Target, a short chain dehydrogenase from Vibrionaceae: MVNSAGVLAFGHTNISLSKLFELINVNVLSTIIACNLIAEKMKQQGFGEIYTIGSTAGLEPVPKIAAYSATKAAIVSYSQSLYSELLPFGIKVCCLCPSVVDTDMTNDGRIQNDLKIETQDLTKALNFIRSLSPSAAVSTLSIRCKTIDLES

Starting design, a 69-residue minibinder: MRVYFFKKKGRLVLIVNPDDYFDDLDDEFQSGVDSVVFFDPFGDDEPESDDPEIIELMRELKRRVSLLQ

Structure prediction before any mutation:
């Protein structure tokens, strides 16, 4: 089981230290570094938009992927805190929380591709959020795969 | 990891996609975009953009992320 985001399908207590560092660095630290950097610029300008990609695993714990789920919970929490902090500066922040999306990461044979969420569903969600009136805000949006939910 | 920096009507937008969920942005989302740059800050490639502000942000992000390696 070697998919980088999916390496956690087996023995979560057996995750290698190097894979754990990779997971934390890619999901958590790089997200925070990127958002902090651009948020300071957006504050100076008084406008901007930040979209992070969380996961439903960050909203509800998922067994067998504990470390991955923890990194996504960190992204969700960070994003929601950032939303509140940047709101007075006229900056939009939203964390998209999909479940199984039809991507290279999930193309491992566990779920048929036509039963997964499509990547264009995520862009449609972004367009929806950005189409709302100025007084409306979305800080977190979850999109779930019906097939996975029915089988659990 | 992909990070999308772009401006739409002069306004900076950041999308952080650590799971590579976005292969392409759709045409409706790209409408009115002045420039679009995506970038893997862990990769070896130098960032490229015609927008001086975006290129500076991408270089600084790459520099900061290099401290994780």
């Amino acid at each position: 089981m070697v998919n980088s985001a999916g390496v956690l399908a087996f023995g979560h207590t057996n995750i290698s230290l190097s894979k754990l560092f990779e997971l934390i660095n890619v999901n958590v630290l790089s997200t925070i570094i990127a958002c902090n950097l651009i948020a300071e610029k957006m504050k100076q300008q008084g406008f901007g938009e930040i979209y992070t990609i969380g996961s439903t695993a960050g909203l509800e714990p998922v067994p067998k992927i504990a470390a991955y789920s923890a990194t996504k919970a960190a992204i969700v929490s960070y994003s929601q805190s950032l939303y509140s902090e940047l709101l007075p500066f006229g900056i939009k922040v939203c964390c998209l929380c999909p479940s199984v999306v039809d991507t290279d990461m999930t193309n491992d044979g566990r779920i048929q591709n036509d039963l997964k969420i499509e990547t264009q569903d995520l862009t449609k969600a972004l367009n929806f959020i950005r189409s709302l009136s100025p007084s409306a805000a979305v800080s977190t949006l979850s999109i779930r795969c019906k097939t996975i939910d029915l089988e659990s | 990891m992909r990070v999308y920096f772009f401006k739409k009507k002069g306004r900076l937008v950041l999308i952080v996609n650590p799971d590579d969920y976005f292969d392409d942005l759709d045409d409706e989302f790209q409408s009115g975009v002045d420039s679009v740059v995506f970038f893997d800050p862990f990769g070896d490639d130098e960032p490229e953009s015609d927008d001086p502000e975006i290129i500076e942000l991408m270089r600084e992000l790459k520099r900061r992320v290099s401290l994780l390696q």

The binder's second strand pairs with a target strand through backbone hydrogen bonds to E49, Y51 and I53. On one side, the binder's second helix lies against the target helix bearing I33, A34, L37 and I38. On the other, a binder loop and the first helix meet target L122, T123, L126 and R130.

All structures here are computed, and every verdict on binding comes from prediction rather than measurement. Each mutant is made from and compared with the template, the best design so far. Changes always refer to binder residues.

## Mutant 1: L14V

L14, in the pairing strand, rests against target A34, C35 and I38. What follows from shortening it to valine?

Prediction: Computed binding goes up sharply, and this mutant becomes the template. V14 keeps target I38 and the backbone hydrogen bonds, while its neighbours L12, I15 and V16 gain contacts with target M42, I53 and A34, respectively. Valine suits strands, and its smaller size probably lets this one settle closer.

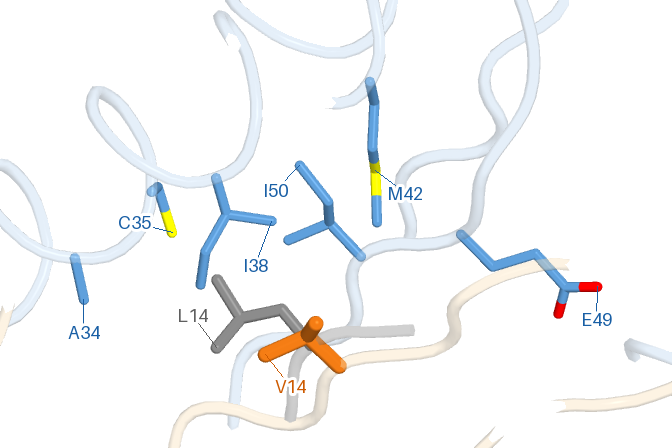
L14V, with the old side chain gray, the new one orange, and target residues including A34, C35 and I38 blue. These views use one predicted model apiece and draw its polar contacts as dashes; only those that persist from model to model count as bonds in the text.

## Mutant 2: E28D and L68A

E28, in the first helix, touches target Q120 and T123, while L68, in the second, meets target N25, L29, S30 and I33. Does trimming both matter?

Prediction: The pair is predicted to be harmless, with no gain, so the template stays. D28 retains target T123, and A68 only grazes L29 and I33. The lost contacts may be peripheral, or offset by new ones elsewhere.

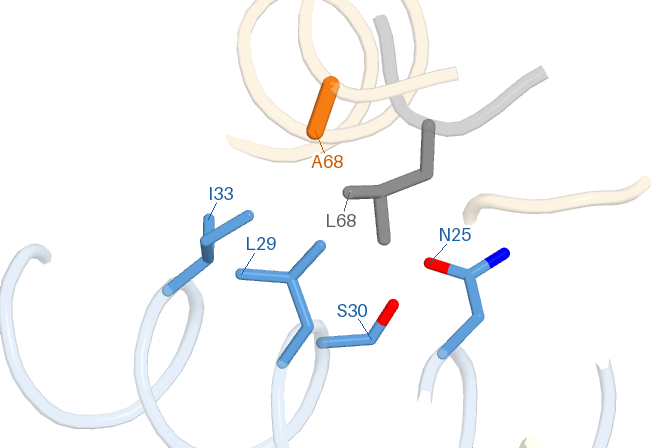
L68A beside target N25, L29, S30 and I33.

## Mutant 3: D19S and F42I

Loop residue D19 forms a salt bridge with target K72 and a hydrogen bond with Y68. F42, in another loop, covers target V26 and S30. How do serine and isoleucine fare?

Prediction: Computed binding holds about level, and the template stands. S19 loses both polar interactions, and I42 keeps only target V26. The salt bridge appears dispensable, perhaps because water competes for these charges.

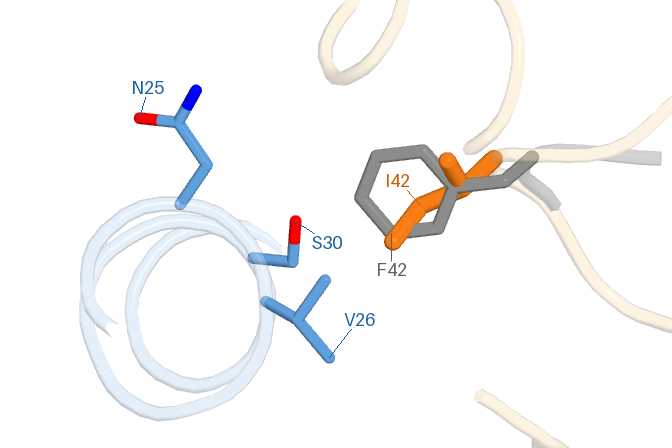
F42I near target N25, V26 and S30.

## Mutant 4: F6M and L12S

F6, in the first strand, brushes target R130. L12, in the second, contacts target M42 and pairs with the E49 backbone. What do these replacements do?

Prediction: Computed binding goes down steeply, and neither is kept. S12 preserves the backbone pairing but loses target M42, while M6 has no lasting contact. Losing hydrophobic cover at position 12 is a plausible cause, though F6M could also disturb the binder's fold.

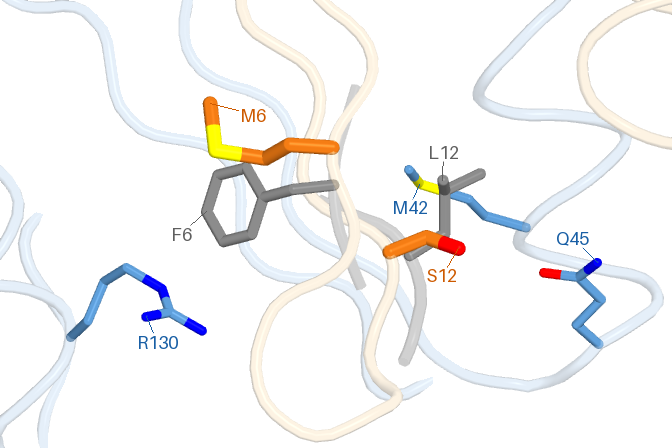
L12S and F6M with target M42, Q45 and R130.

## Mutant 5: V13A and D20G

Strand residue V13 lies against target E49 and Y51, and loop residue D20 skims target N3. What if both shrink?

Prediction: Together they are predicted to be helpful, and both enter the template. A13 keeps only target E49, G20 makes no steady contact, and binder I15 now reaches target L126. The strand may gain room or the loop may turn more easily, but the effects cannot be separated.

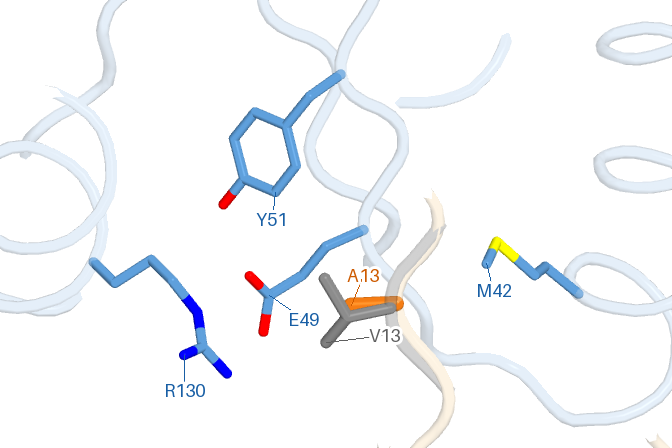
V13A among target M42, E49, Y51 and R130.

## Mutant 6: D24F and V33F

Loop residues D24 and V33 hardly reach target T119 and R130, respectively. How does phenylalanine do at both positions?

Prediction: Computed binding goes up, and both changes are carried forward. F24 nestles against target I53, L122 and L126, and F33 lies along target R130. Covering the hydrophobic patch between strand and helix is a likely benefit, although either ring could contribute.

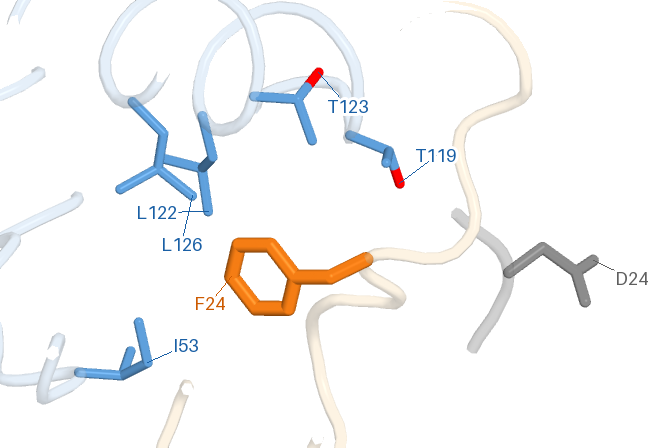
D24F with target I53, L122 and L126, the old binder overlaid on the new pose.

## Mutant 7: V16Y and D19Y

Strand residue V16 faces target T31, A34 and C35, while D19 pairs with target K72. What is the effect of two tyrosines?

Prediction: The combination is predicted to be harmful and is dropped. Y16 hydrogen bonds to target S30 and T31 but loses C35. Y19 trades the salt bridge for contacts with target I53 and K72 and a hydrogen bond to Y68. The new bonds may not repay the cost of accommodating bulky, partly polar rings.

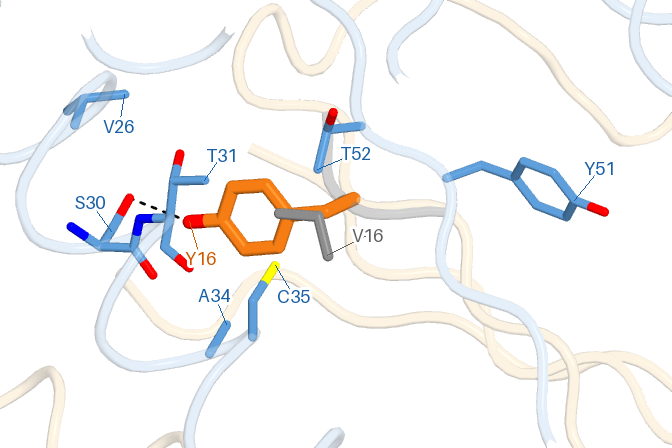
V16Y beside target S30, T31, A34 and C35.

## Mutant 8: R2K and V16L

R2, in the first strand, has no stable target partner, and V16 touches target T31, A34 and C35. Do these conservative changes register?

Prediction: Computed binding is essentially unchanged, and the template remains. K2 stays off the target, while L16 exchanges target T31 for T52 and keeps the backbone pairing. Position 16 seems to accept a slightly larger aliphatic group.

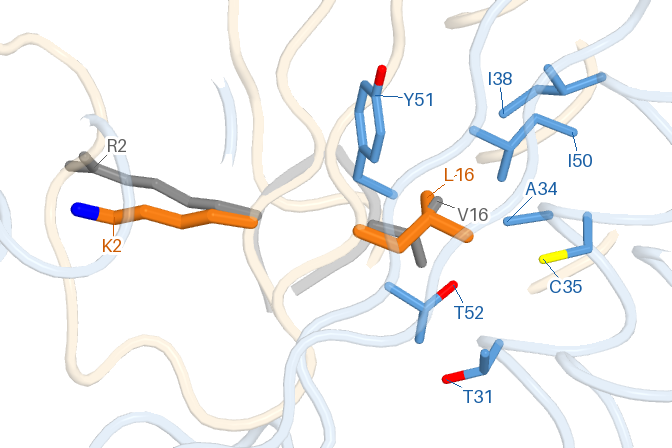
V16L and R2K, with target T31, A34, C35 and T52.

## Mutant 9: F29Q and F42L

F29, in the first helix, sits on target T123, L126 and N127, and F42 on target V26 and S30. What happens without these rings?

Prediction: Computed binding goes down, so the template keeps both. Q29 loses steady contact, and L42 retains only target V26. Since mutant 3 tolerates a similar loss at position 42, F29Q is the likelier cause.

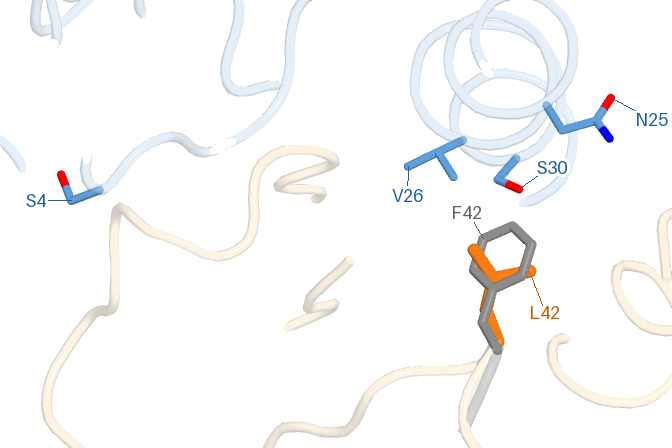
F42L near target V26 and S30.

## Mutant 10: E56D

E56, in the second helix, makes no persistent target contact. Does a shorter acid make a difference?

Prediction: The change is predicted to be neutral and is not adopted. D56 also stays clear of the target and has the same charge, which probably explains the result.

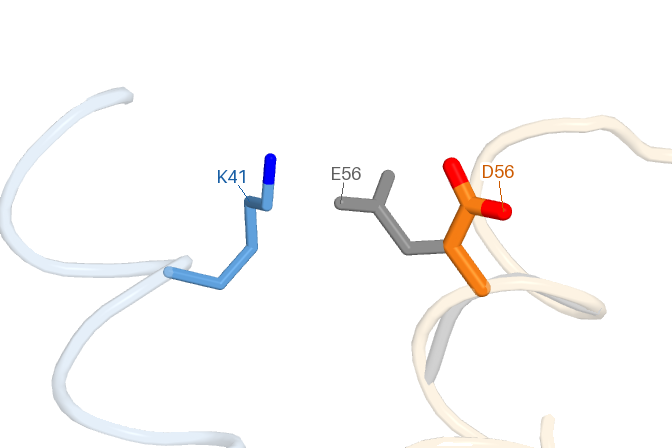
E56D with target K41.

## Mutant 11: Y21G

Loop residue Y21 leans on target V100. What comes of removing its side chain?

Prediction: Computed binding stays about the same, leaving the template in place. G21 has no regular target contact, suggesting that the ring adds little here.

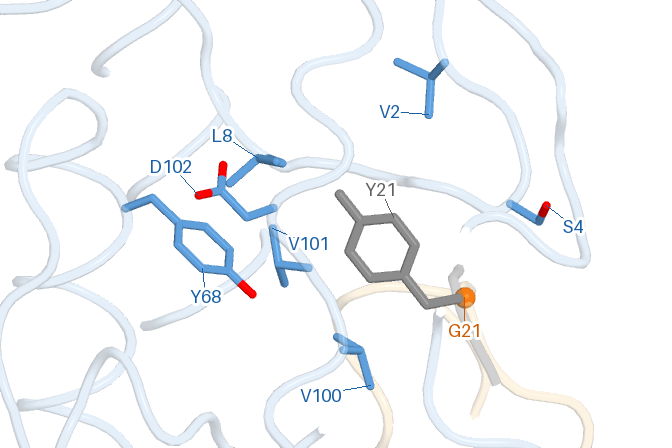
Y21G near target V100, V101 and D102.

## Mutant 12: D19T and F24W

D19 bridges to target K72, and F24 covers target I53, L122 and L126. How do threonine and tryptophan compare?

Prediction: This pair is predicted to be harmful, and neither change is retained. T19 merely brushes target N27 and K72, while W24 keeps the patch and adds target T123. The contacts offer no clear explanation, as mutant 3 tolerates losing the bridge. Tryptophan may fit awkwardly, or branched threonine may strain the loop.

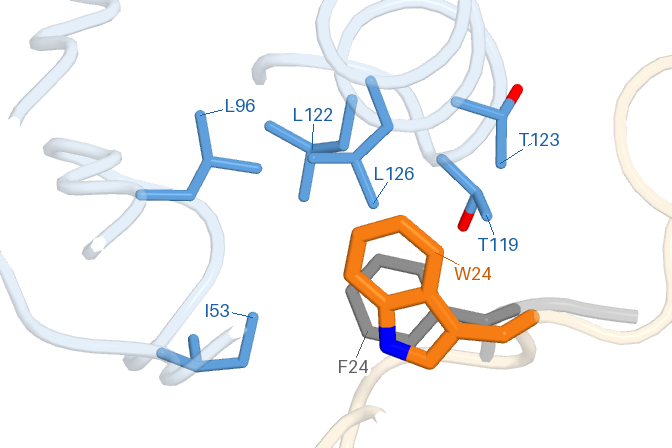
F24W against target I53, L122, T123 and L126.

## Mutant 13: V14L and F29Q

V14 touches target I38, and F29 meets target T123, L126 and N127. What results from restoring leucine alongside glutamine?

Prediction: Computed binding goes down a long way, and the template is kept. L14 regains target C35, but binder V16 loses target A34 and C35, and binder I15 loses target L126. Q29 holds only target T123. Both flanks of the interface probably suffer, consistent with mutants 1 and 9.

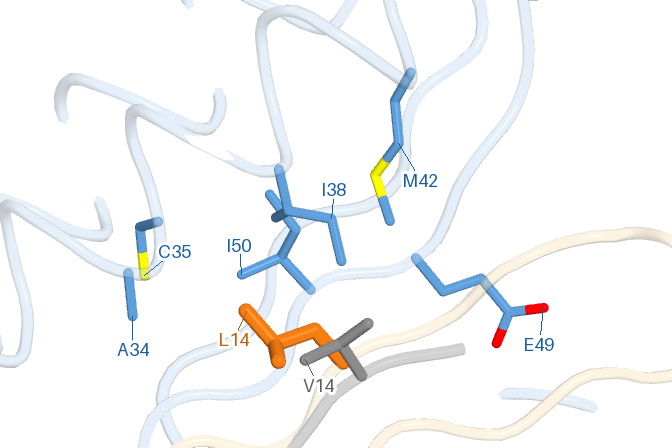
V14L beside target A34, C35 and I38.

## Mutant 14: V3L and F29D

V3, in the first strand, just reaches target I38, while F29 rests on target T123, L126 and N127. How does the design respond to leucine and aspartate?

Prediction: The changes are predicted to be very harmful and are discarded. L3 only skims target A34 and I38, D29 makes no steady contact, and binder D26 loses target T123. A short, charged group probably suits the surface around target L126 poorly, though V3L may share the blame.

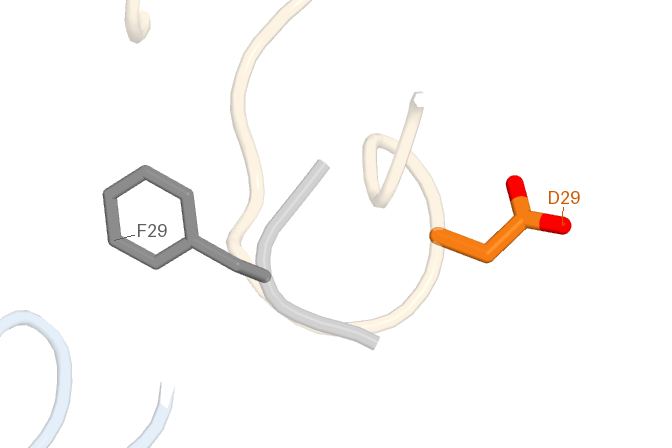
F29D, the old binder overlaid on the new pose, with no target residue near enough to draw.

## Mutant 15: V14L and Y21D

V14 contacts target I38, and Y21 contacts target V100. What does leucine do when paired with an acid in the loop?

Prediction: Computed binding goes down, and the template is unchanged. D21 leaves target V100. L14 again reaches target C35 while binder I15 and V16 lose contacts. Because mutant 11 does without the ring at 21, leucine is the stronger suspect, though the new charge may matter too.

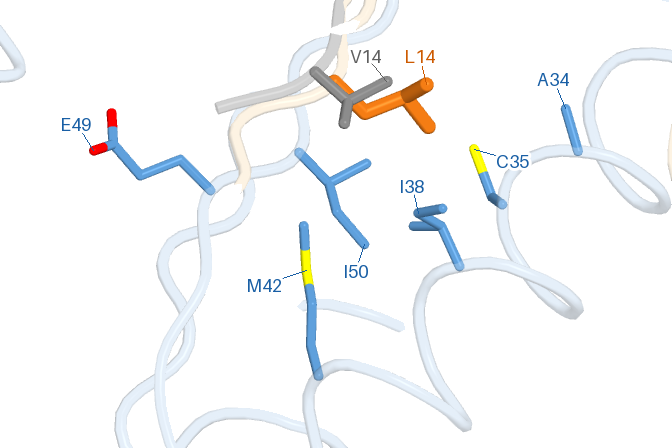
V14L with target C35, I38 and M42.

## Mutant 16: A13I and Q30F

A13 touches target E49, while Q30, in the first helix, has no steady partner. Does extra hydrophobic bulk alter anything?

Prediction: Both together are predicted to be harmless, but bring no advantage and are not kept. I13 adds target Y51, and F30 stays off the interface. Small size at position 13 therefore seems unnecessary, which cautions against crediting V13A alone for mutant 5.

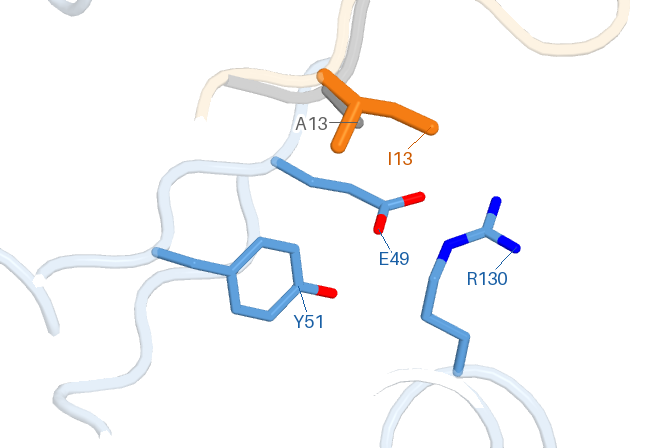
A13I beside target E49, Y51 and R130.

## Mutant 17: D23S

Loop residue D23 hydrogen bonds through its backbone to target T119. What does serine do here?

Prediction: Computed binding scarcely moves, and the template stays. S23 makes the same bond, which presumably depends little on the side chain.

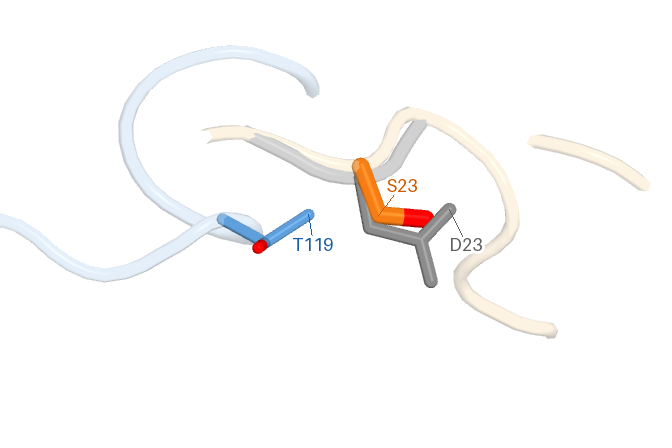
D23S next to target T119.

## What the target wants

The best design overall is mutant 6, carrying V13A, L14V, D20G, D24F and V33F. Its computed binding is far above that of the start, and its interface is modelled with confidence.

Its sequence: MRVYFFKKKGRLAVIVNPDGYFDFLDDEFQSGFDSVVFFDPFGDDEPESDDPEIIELMRELKRRVSLLQ

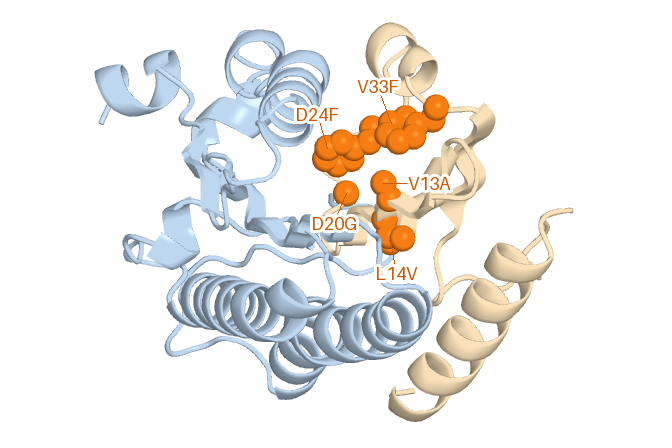
The final complex, with the target pale blue, the binder pale orange and side chains that differ from the start as orange spheres.

The predictions favor a binder strand whose positions 12, 14 and 16 pair with the backbone of target E49, Y51 and I53. The clearest preference is valine over leucine at 14, facing target I38. Position 16 accepts valine or leucine against target A34 and C35, and leucine at 12 appears useful against target M42.

Beside the strand, they favor phenylalanine at binder positions 24 and 29, covering the surface around target I53, L122, T123 and L126. The best design also has A13, G20 and F33, the last against target R130. All of this evidence comes from paired changes. The binder's second helix covers target I33, L37 and K41, though those contacts go largely untested.

The predictions argue against leucine at 14 and polar or charged residues at 29. Less certainly, they disfavor serine at 12, tyrosine at 16 and tryptophan at 24. Binder positions 21, 23, 56 and 68 tolerate smaller side chains, and the salt bridge at 19 appears optional. Computed binding seems to reward hydrophobic side chains of the right size more than added contacts alone.